# A nanobody against a polysaccharide biosynthesis domain-containing protein

Target, a polysaccharide biosynthesis domain-containing protein: MDPKFLKLTKLDEKIYSTFRETFKELDIKLLKPDDLKSDEAKETWRPFCNQFEGLIEDFNYGTLLRLDCEKDYTEENTIFATRVQFFAVEIARNREGYNNTVFMSKSSKS

Starting nanobody, numbered sequentially along the chain: QVQLVESGGGLVQAGGSLRLSCAASGSIADYHQTGWYRQAPGKQRELVAAITRSGYIGYADSVKGRFTLSRDNAKNTVYLQMNSLKPEDTAVYYCNVMDIGSYWGQGTQVTVSS

Co-folded model of the target and the binder:
Amino acid sequence: MDPKFLKLTKLDEKIYSTFRETFKELDIKLLKPDDLKSDEAKETWRPFCNQFEGLIEDFNYGTLLRLDCEKDYTEENTIFATRVQFFAVEIARNREGYNNTVFMSKSSKS
Amino acid sequence: QVQLVESGGGLVQAGGSLRLSCAASGSIADYHQTGWYRQAPGKQRELVAAITRSGYIGYADSVKGRFTLSRDNAKNTVYLQMNSLKPEDTAVYYCNVMDIGSYWGQGTQVTVSS
């Protein structure tokens, strides 16, 4: 299945539209740790994630997220993110064509 | 649905060791993430250690060097070897698998006395 059409949550449309309204220019092909962990980034991410409290189970629990979407998980390419951050980034990566080579075989069978 | 059952918790003195097991009712090899979370009283549940589908293992900084996660795909089981335990490791430990959905075990209590 084309990653562009994969669903990760029941709220994918809301997460994606709100994500790109909030993070219009964030480079999700290659994330930098400061995009998630700097004080400035947290000021933006906190209200974004908090709107999904009660809507996404586990919304703020830690989850492993790749920094470079073209590489697999390694010590250098992995960061802890919240579940909502993980969904926002991965939904956007799927829809914007950044997961075509890596993610397709893992999640396309249903 | 996959069902997860944790075991191996208990009471141990500081400096001691415990080995947690999480037995799954089916294959867990294809999930994005399989691992352990913990929740101490009055605190939010936090990721302790997780293994990705490709086999990379990430650890929380607070447990690096003391805890070791391993996976046995033939037995559909993940393990958490906990060494050099500290009172701050006291928590209920939960097994979790995640991809599109998320499945949790019922938890196993770990209590580390000083």

All structures and binding outcomes here are computed predictions, not measurements.

## CDR3 and the target's R83–F87 helix

Round 1 made the mutation M98F in the binder's CDR3, which was expected to enhance affinity. The methionine had rested against the target's T63, R83 and F86. The phenylalanine left T63, kept the other contacts and reached F87, while the binder's Y37 and N96 gained hydrogen bonds to R83. A flat, nonpolar ring probably suited the aromatic surface of this helix. The variant became the parent, the design on which later mutations were made.

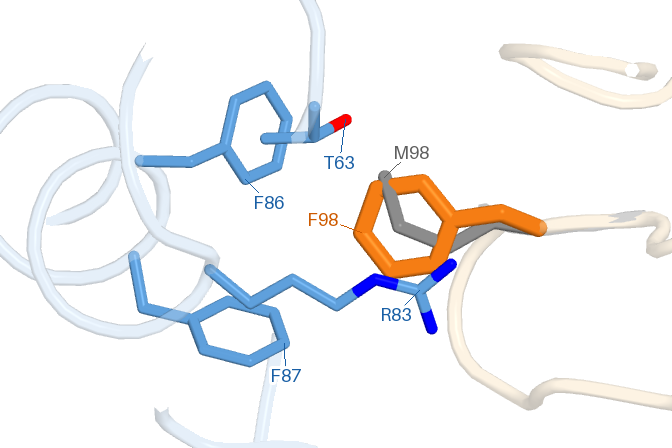
M98F with target residues T63, R83, F86 and F87, showing the old side chain in gray, the new one in orange and the target's residues in blue. Throughout, dashed lines are the polar contacts of just the one model drawn; some don't hold up in repeat predictions, and the text doesn't count them.

## CDR2 and its partner loops across the target's face

Round 2 combined T52F+Y56N in CDR2, and the pair was expected to hurt badly. In the parent, T52 touched the target's Y73, while Y56 lay across L64, Y73, T74, E75 and T78 and hydrogen-bonded to E75. The variant could not be placed reliably on the target. Crowding at 52 or the loss of a broad ring at 56 could have been responsible.

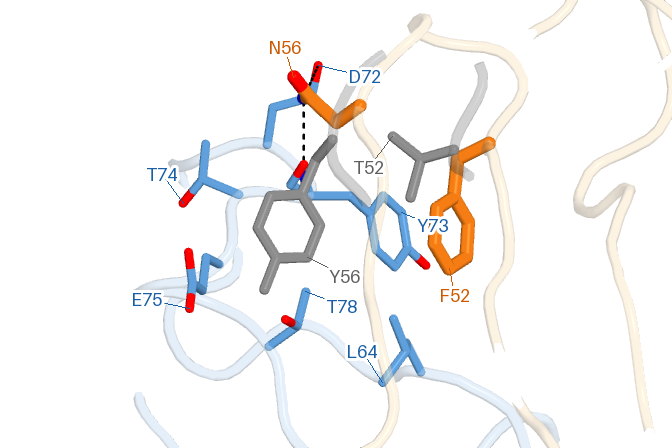
T52F+Y56N with target residues L64, D72, Y73, T74, E75 and T78.

In round 3, G58D+F98Y was expected to reduce affinity sharply. The binder's G58 in CDR2 had only grazed the target's L64 and F80, and the aspartate now pressed against L64. Y98 hydrogen-bonded to the target's T63 and stayed on R83 and F86, but lost F87. Both mutations brought polar groups to largely nonpolar surroundings, so either might have carried a cost.

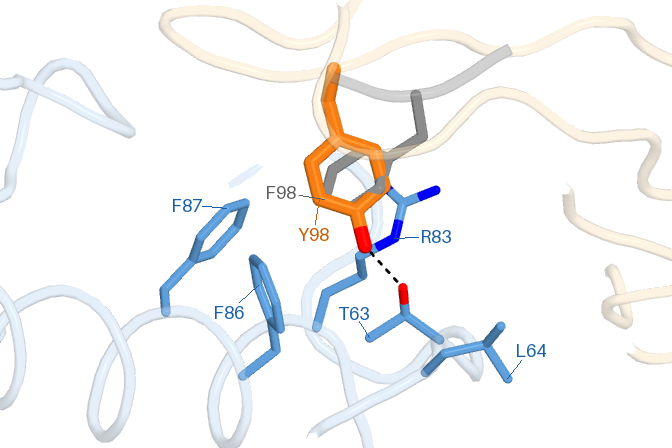
F98Y with target residues T63, L64, R83, F86 and F87.

Round 4 tried Y59W+S102E, which was expected to hurt considerably. The binder's position 59 in CDR2 hardly met the target's F80 with either ring. In CDR3, S102 had hydrogen-bonded to the target's D58 and R83. Glutamate formed a salt bridge with R83 but put its negative charge near D58, and the binder's H32 lost hold of the target's Y73. Repulsion may have offset the salt bridge, although Y59W could not be excluded as a cause.

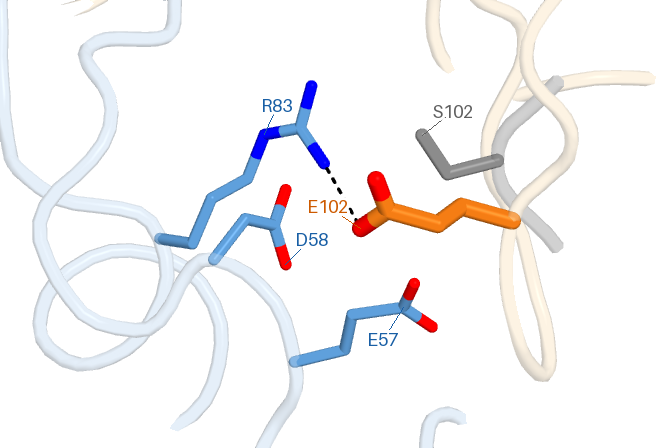
S102E with target residues E57, D58 and R83.

H32V+Y56N, in round 5, was expected to reduce affinity substantially. H32 in CDR1 had touched the target's Y73 and F86 and hydrogen-bonded to Y73, whereas valine retained only F86. N56 contacted the target's D72 and Y73 and hydrogen-bonded to D72, but gave up L64, T74, E75 and T78. The new hydrogen bond was apparently poor compensation for shrinking both rings.

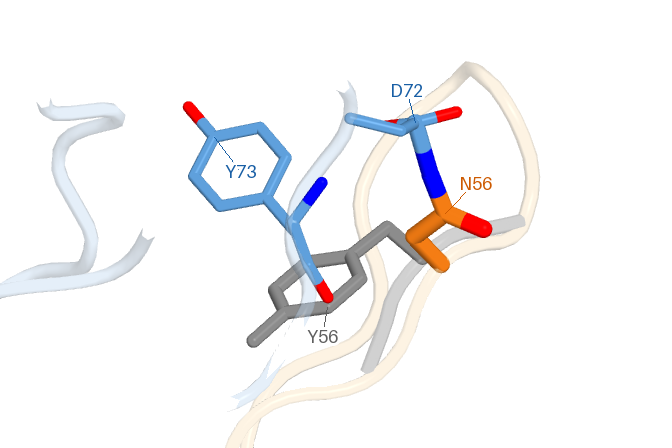
Y56N with target residues D72 and Y73, the old binder laid onto the new pose.

For round 6, S54D+F98E was expected to hurt severely. No trustworthy pose emerged, so only the old contacts offered clues. S54 in CDR2 had hydrogen-bonded to the target's D72, which an aspartate would tend to repel. Glutamate at 98, although potentially attracted to the target's R83, would bring a charge to the greasy surface of F86 and F87.

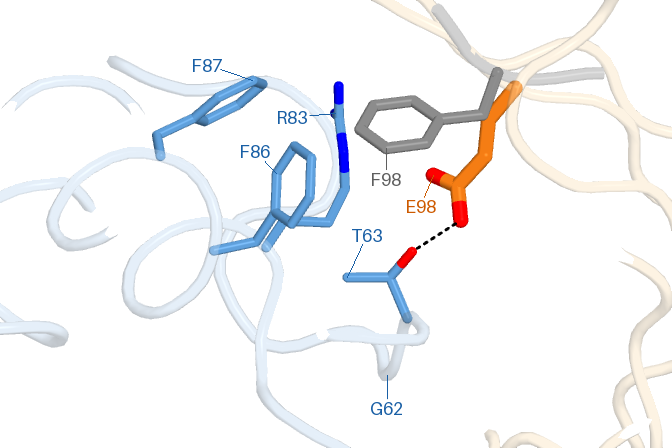
F98E with target residues G62, T63, R83, F86 and F87.

Round 7 made Y56F alone, and this was expected to help. Removing the hydroxyl eliminated the hydrogen bond to the target's E75, yet the ring still covered L64, Y73, T74, E75 and T78. The binder's I100 also regained a contact with the target's L8 that had disappeared in round 1. Together with the Y56N variants, this suggested that the ring mattered more than a polar group, perhaps because a hydroxyl must shed water to enter an interface. Y56F joined M98F in the parent.

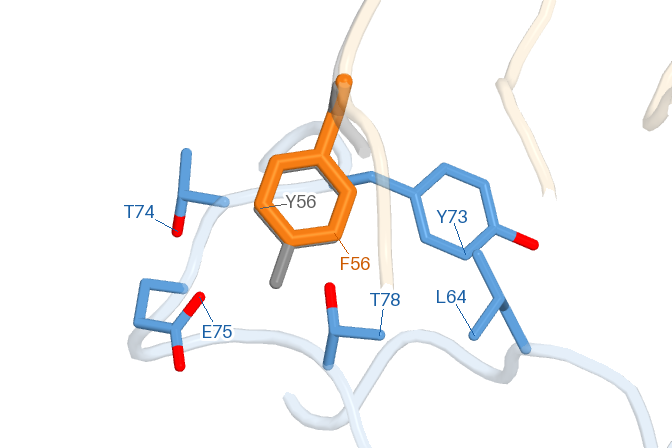
Y56F with target residues L64, Y73, T74, E75 and T78.

## CDR3 between the target's N-terminal loop and helix

Round 8 introduced G101R in CDR3, which was expected to leave affinity about the same. The glycine had no consistent partner, and the arginine only brought a positive charge near the target's K10. Elsewhere, the binder's H32 gained a hydrogen bond to the target's L64 backbone, and Q33 shifted its side-chain contact from L64 to T63. Water may have screened the like charges. The parent was kept.

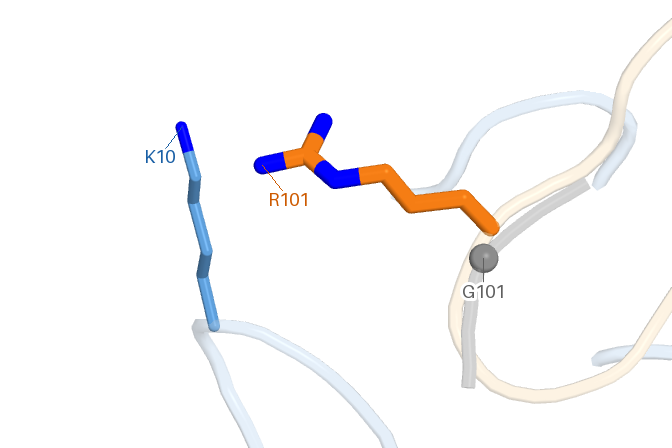
G101R with target residue K10.

In round 9, I100M was expected neither to help nor to hurt appreciably. Methionine leaned on the target's L8 as isoleucine had, suggesting that either hydrophobic shape would serve. The binder's Q33 and F98 picked up the target's T63, while H32 lost its hydrogen bond to Y73 and F56 slipped off L64. These exchanges may have balanced out, and I100 stayed.

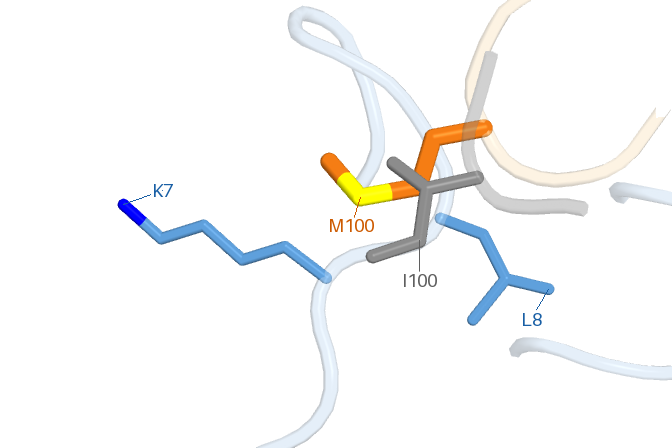
I100M with target residues K7 and L8.

Round 10 paired G58M+N96W, which was expected to reduce affinity greatly. The binder's G58 had just brushed the target's L64, and N96 in CDR3 had hydrogen-bonded to R83. The variant had no dependable pose. Both replacements were much bulkier, and tryptophan removed the amide that met R83, so crowding and a lost polar contact were both plausible explanations.

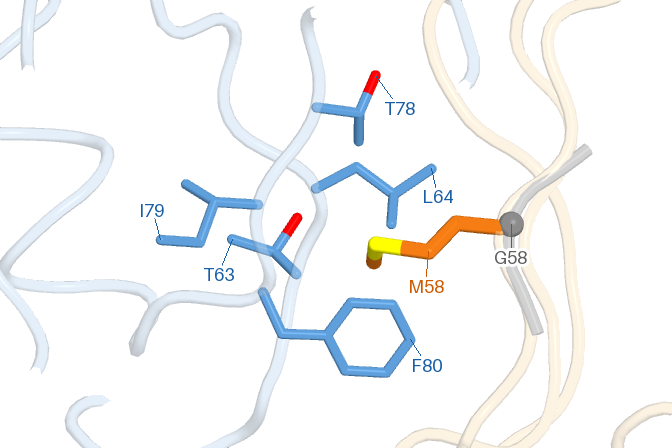
G58M with target residues T63, L64, T78, I79 and F80, the variant laid onto the earlier design's pose.

F98Y on its own, in round 11, was expected to hurt. The tyrosine stayed against the target's R83 and F87 but lost F86. The binder's H32 also lost its hydrogen bond to the target's Y73, and Q33 traded L64 for T63. Here and in round 3, tyrosine missed one of the helix's phenylalanines, suggesting that the hydroxyl kept the ring from seating well.

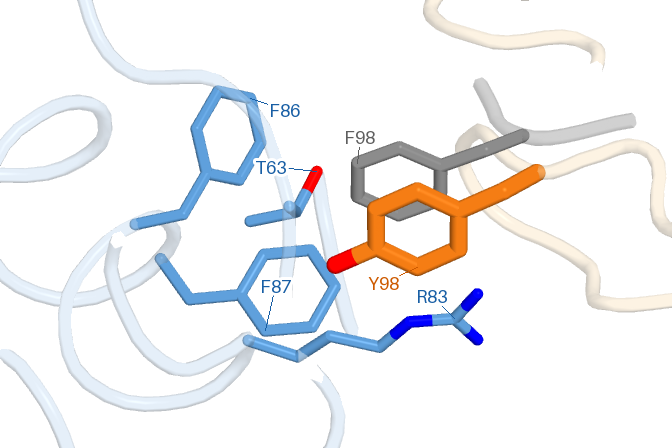
F98Y with target residues T63, R83, F86 and F87.

## CDR1 and CDR3 around the target's F86

Round 12 made H32F+D99G, and the combination was expected to enhance affinity. F32 in CDR1 abandoned the histidine's contact and hydrogen bond with the target's Y73, kept F86 and reached L8. In CDR3, D99 had lacked a stable partner, and the glycine merely skimmed the target's F87. The binder's F98 added a contact with T63. A more hydrophobic ring, the removal of an unpaired charge or extra loop flexibility could each have contributed. Neither mutation was tested alone, and both entered the parent.

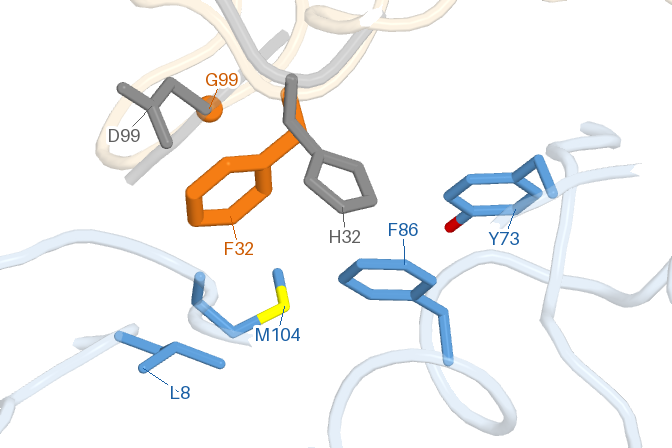
H32F+D99G with target residues L8, Y73, F86 and M104.

In round 13, Y59I+F98I was expected to reduce affinity. The binder's position 59 remained at the fringe of the target's F80. I98 held R83 and F87 but lost T63 and F86. The binder's Q33 and W104 also lost hydrogen bonds to the target's T63 and D58, respectively, and L47 came away from T63. The short, branched isoleucine probably spanned the site poorly, though its effect was not isolated.

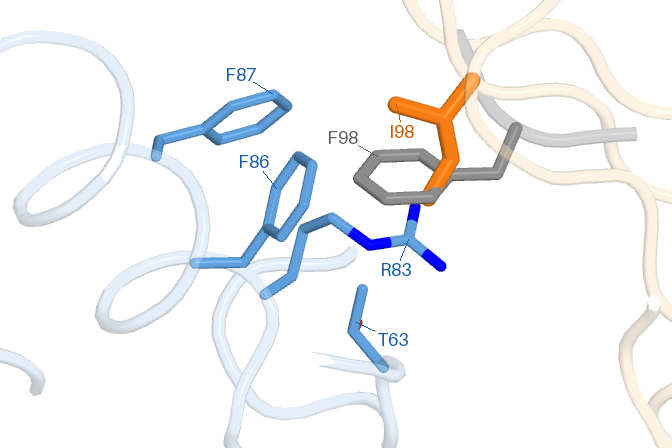
F98I with target residues T63, R83, F86 and F87.

Round 14 tested S102Y, which was expected to hurt. The serine's hydrogen bonds to the target's D58 and R83 vanished, and the tyrosine made only glancing contact with those residues and E57. The binder's F98 also lost the target's T63. Both side chains carry a hydroxyl, but apparently only the shorter one held it in the right place.

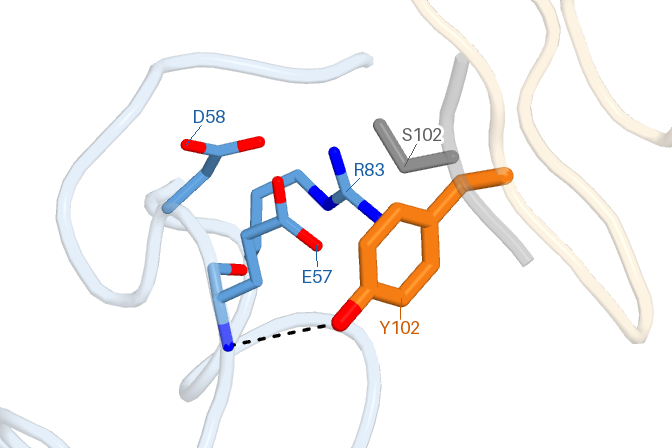
S102Y with target residues E57, D58 and R83.

With Y59M+F98M in round 15, affinity was expected to change little. M59 scarcely touched the target's F80, while M98 matched the phenylalanine's contacts with T63, R83, F86 and F87. The binder's F32 additionally reached the target's F87, and I100 reached T9. The starting methionine had missed F87, so the altered neighbors may have let this flexible side chain fit better. The parent was retained.

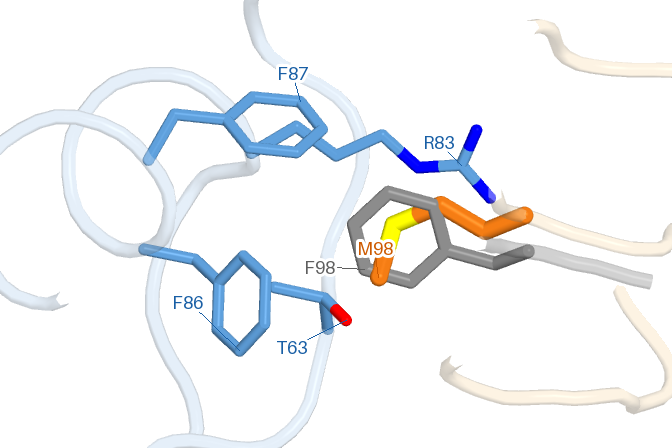
F98M with target residues T63, R83, F86 and F87.

Round 16 brought G58S+F98R, which was expected to reduce affinity drastically. The binder's S58 sat more firmly on the target's L64 than glycine had. R98 formed a salt bridge with the target's D58, but lay against the like-charged R83 and left T63, F86 and F87. The binder's F32 lost F86, Q33 lost its side-chain contact with L64, and Y37 lost its hydrogen bond to R83. Disruption of the hydrophobic cluster probably outweighed the salt bridge, though G58S may have contributed.

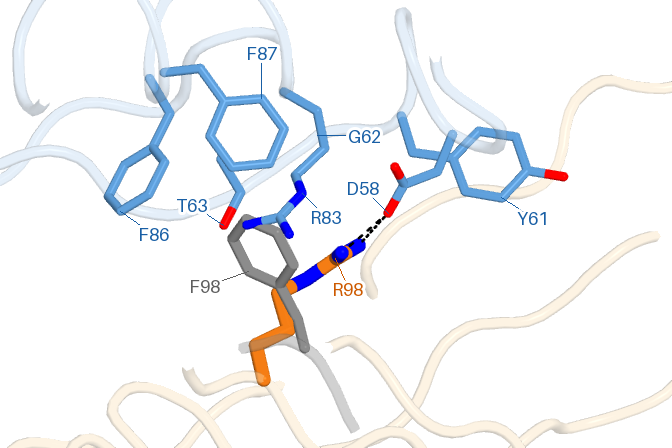
F98R with target residues D58, Y61, G62, T63, R83, F86 and F87.

## CDR2 beside the target's C-terminal loop

In round 17, R53I was expected to make little difference to affinity. The binder's R53 had hydrogen-bonded to the backbone of the target's M104, whereas isoleucine found no lasting contact. That bond therefore seemed to contribute little, and the parent was kept.

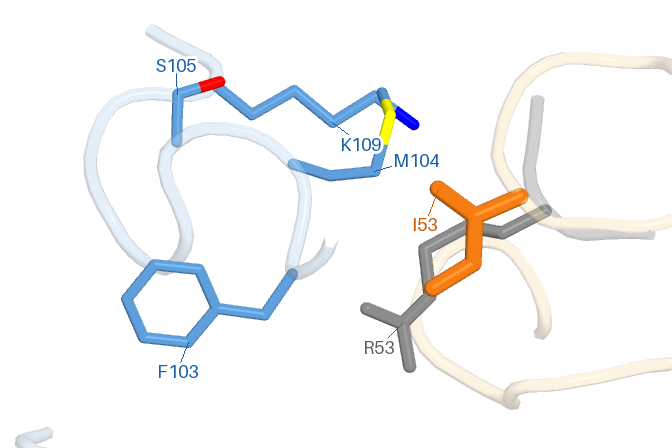
R53I with target residues F103, M104, S105 and K109.

## What the predictions favor at this interface

The best design came from round 12 and carried H32F+Y56F+M98F+D99G. Its interface was modelled with confidence, and it was expected to bind far more strongly than the starting nanobody.

Its sequence: QVQLVESGGGLVQAGGSLRLSCAASGSIADYFQTGWYRQAPGKQRELVAAITRSGFIGYADSVKGRFTLSRDNAKNTVYLQMNSLKPEDTAVYYCNVFGIGSYWGQGTQVTVSS

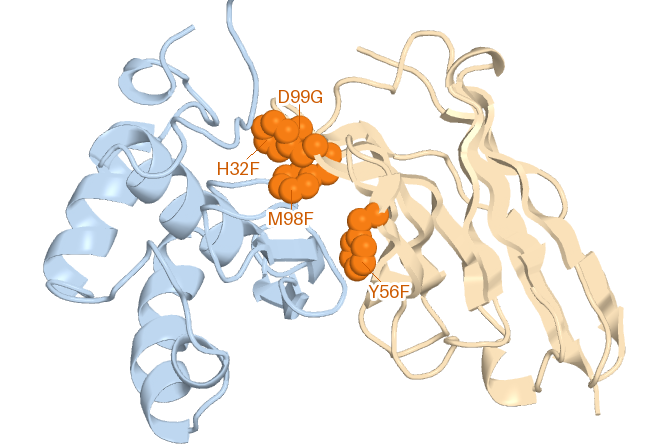
The whole final complex, with the target in pale blue, the binder in pale orange and side chains that differ from the start as orange spheres.

The predictions favor hydrophobic coverage of two areas. On the target's R83, F86 and F87, binder position 98 did well with phenylalanine, and methionine was comparable in the round 15 setting. Beside it, F32, introduced together with G99, bridged the target's F86 and L8. Across the target's L64, Y73, T74, E75 and T78, position 56 was best served by an aromatic ring without a hydroxyl.

They also favor keeping the polar network, especially a small, neutral serine at 102 between the target's D58 and R83. The binder's Y37 and N96 also hydrogen-bonded to R83, W104 to D58, Q33 to T63 and the L64 backbone, and S54 to D72. In the framework, R45 and L47 covered the target's Y61–T63 stretch and K64 paired with E75, though these were never varied. Binder positions 53, 100 and 101 tolerated the substitutions tried.

The clearest things to avoid are tyrosines at 98 and 102, each expected to hurt on its own. Charges or isoleucine at 98, glutamate at 102, asparagine at 56 and replacements for the binder's G58 also look unfavorable, although that evidence came only from paired mutations. Throughout, a new hydrogen bond or salt bridge was no assurance of better predicted affinity when it came at the expense of hydrophobic coverage or beside a like charge.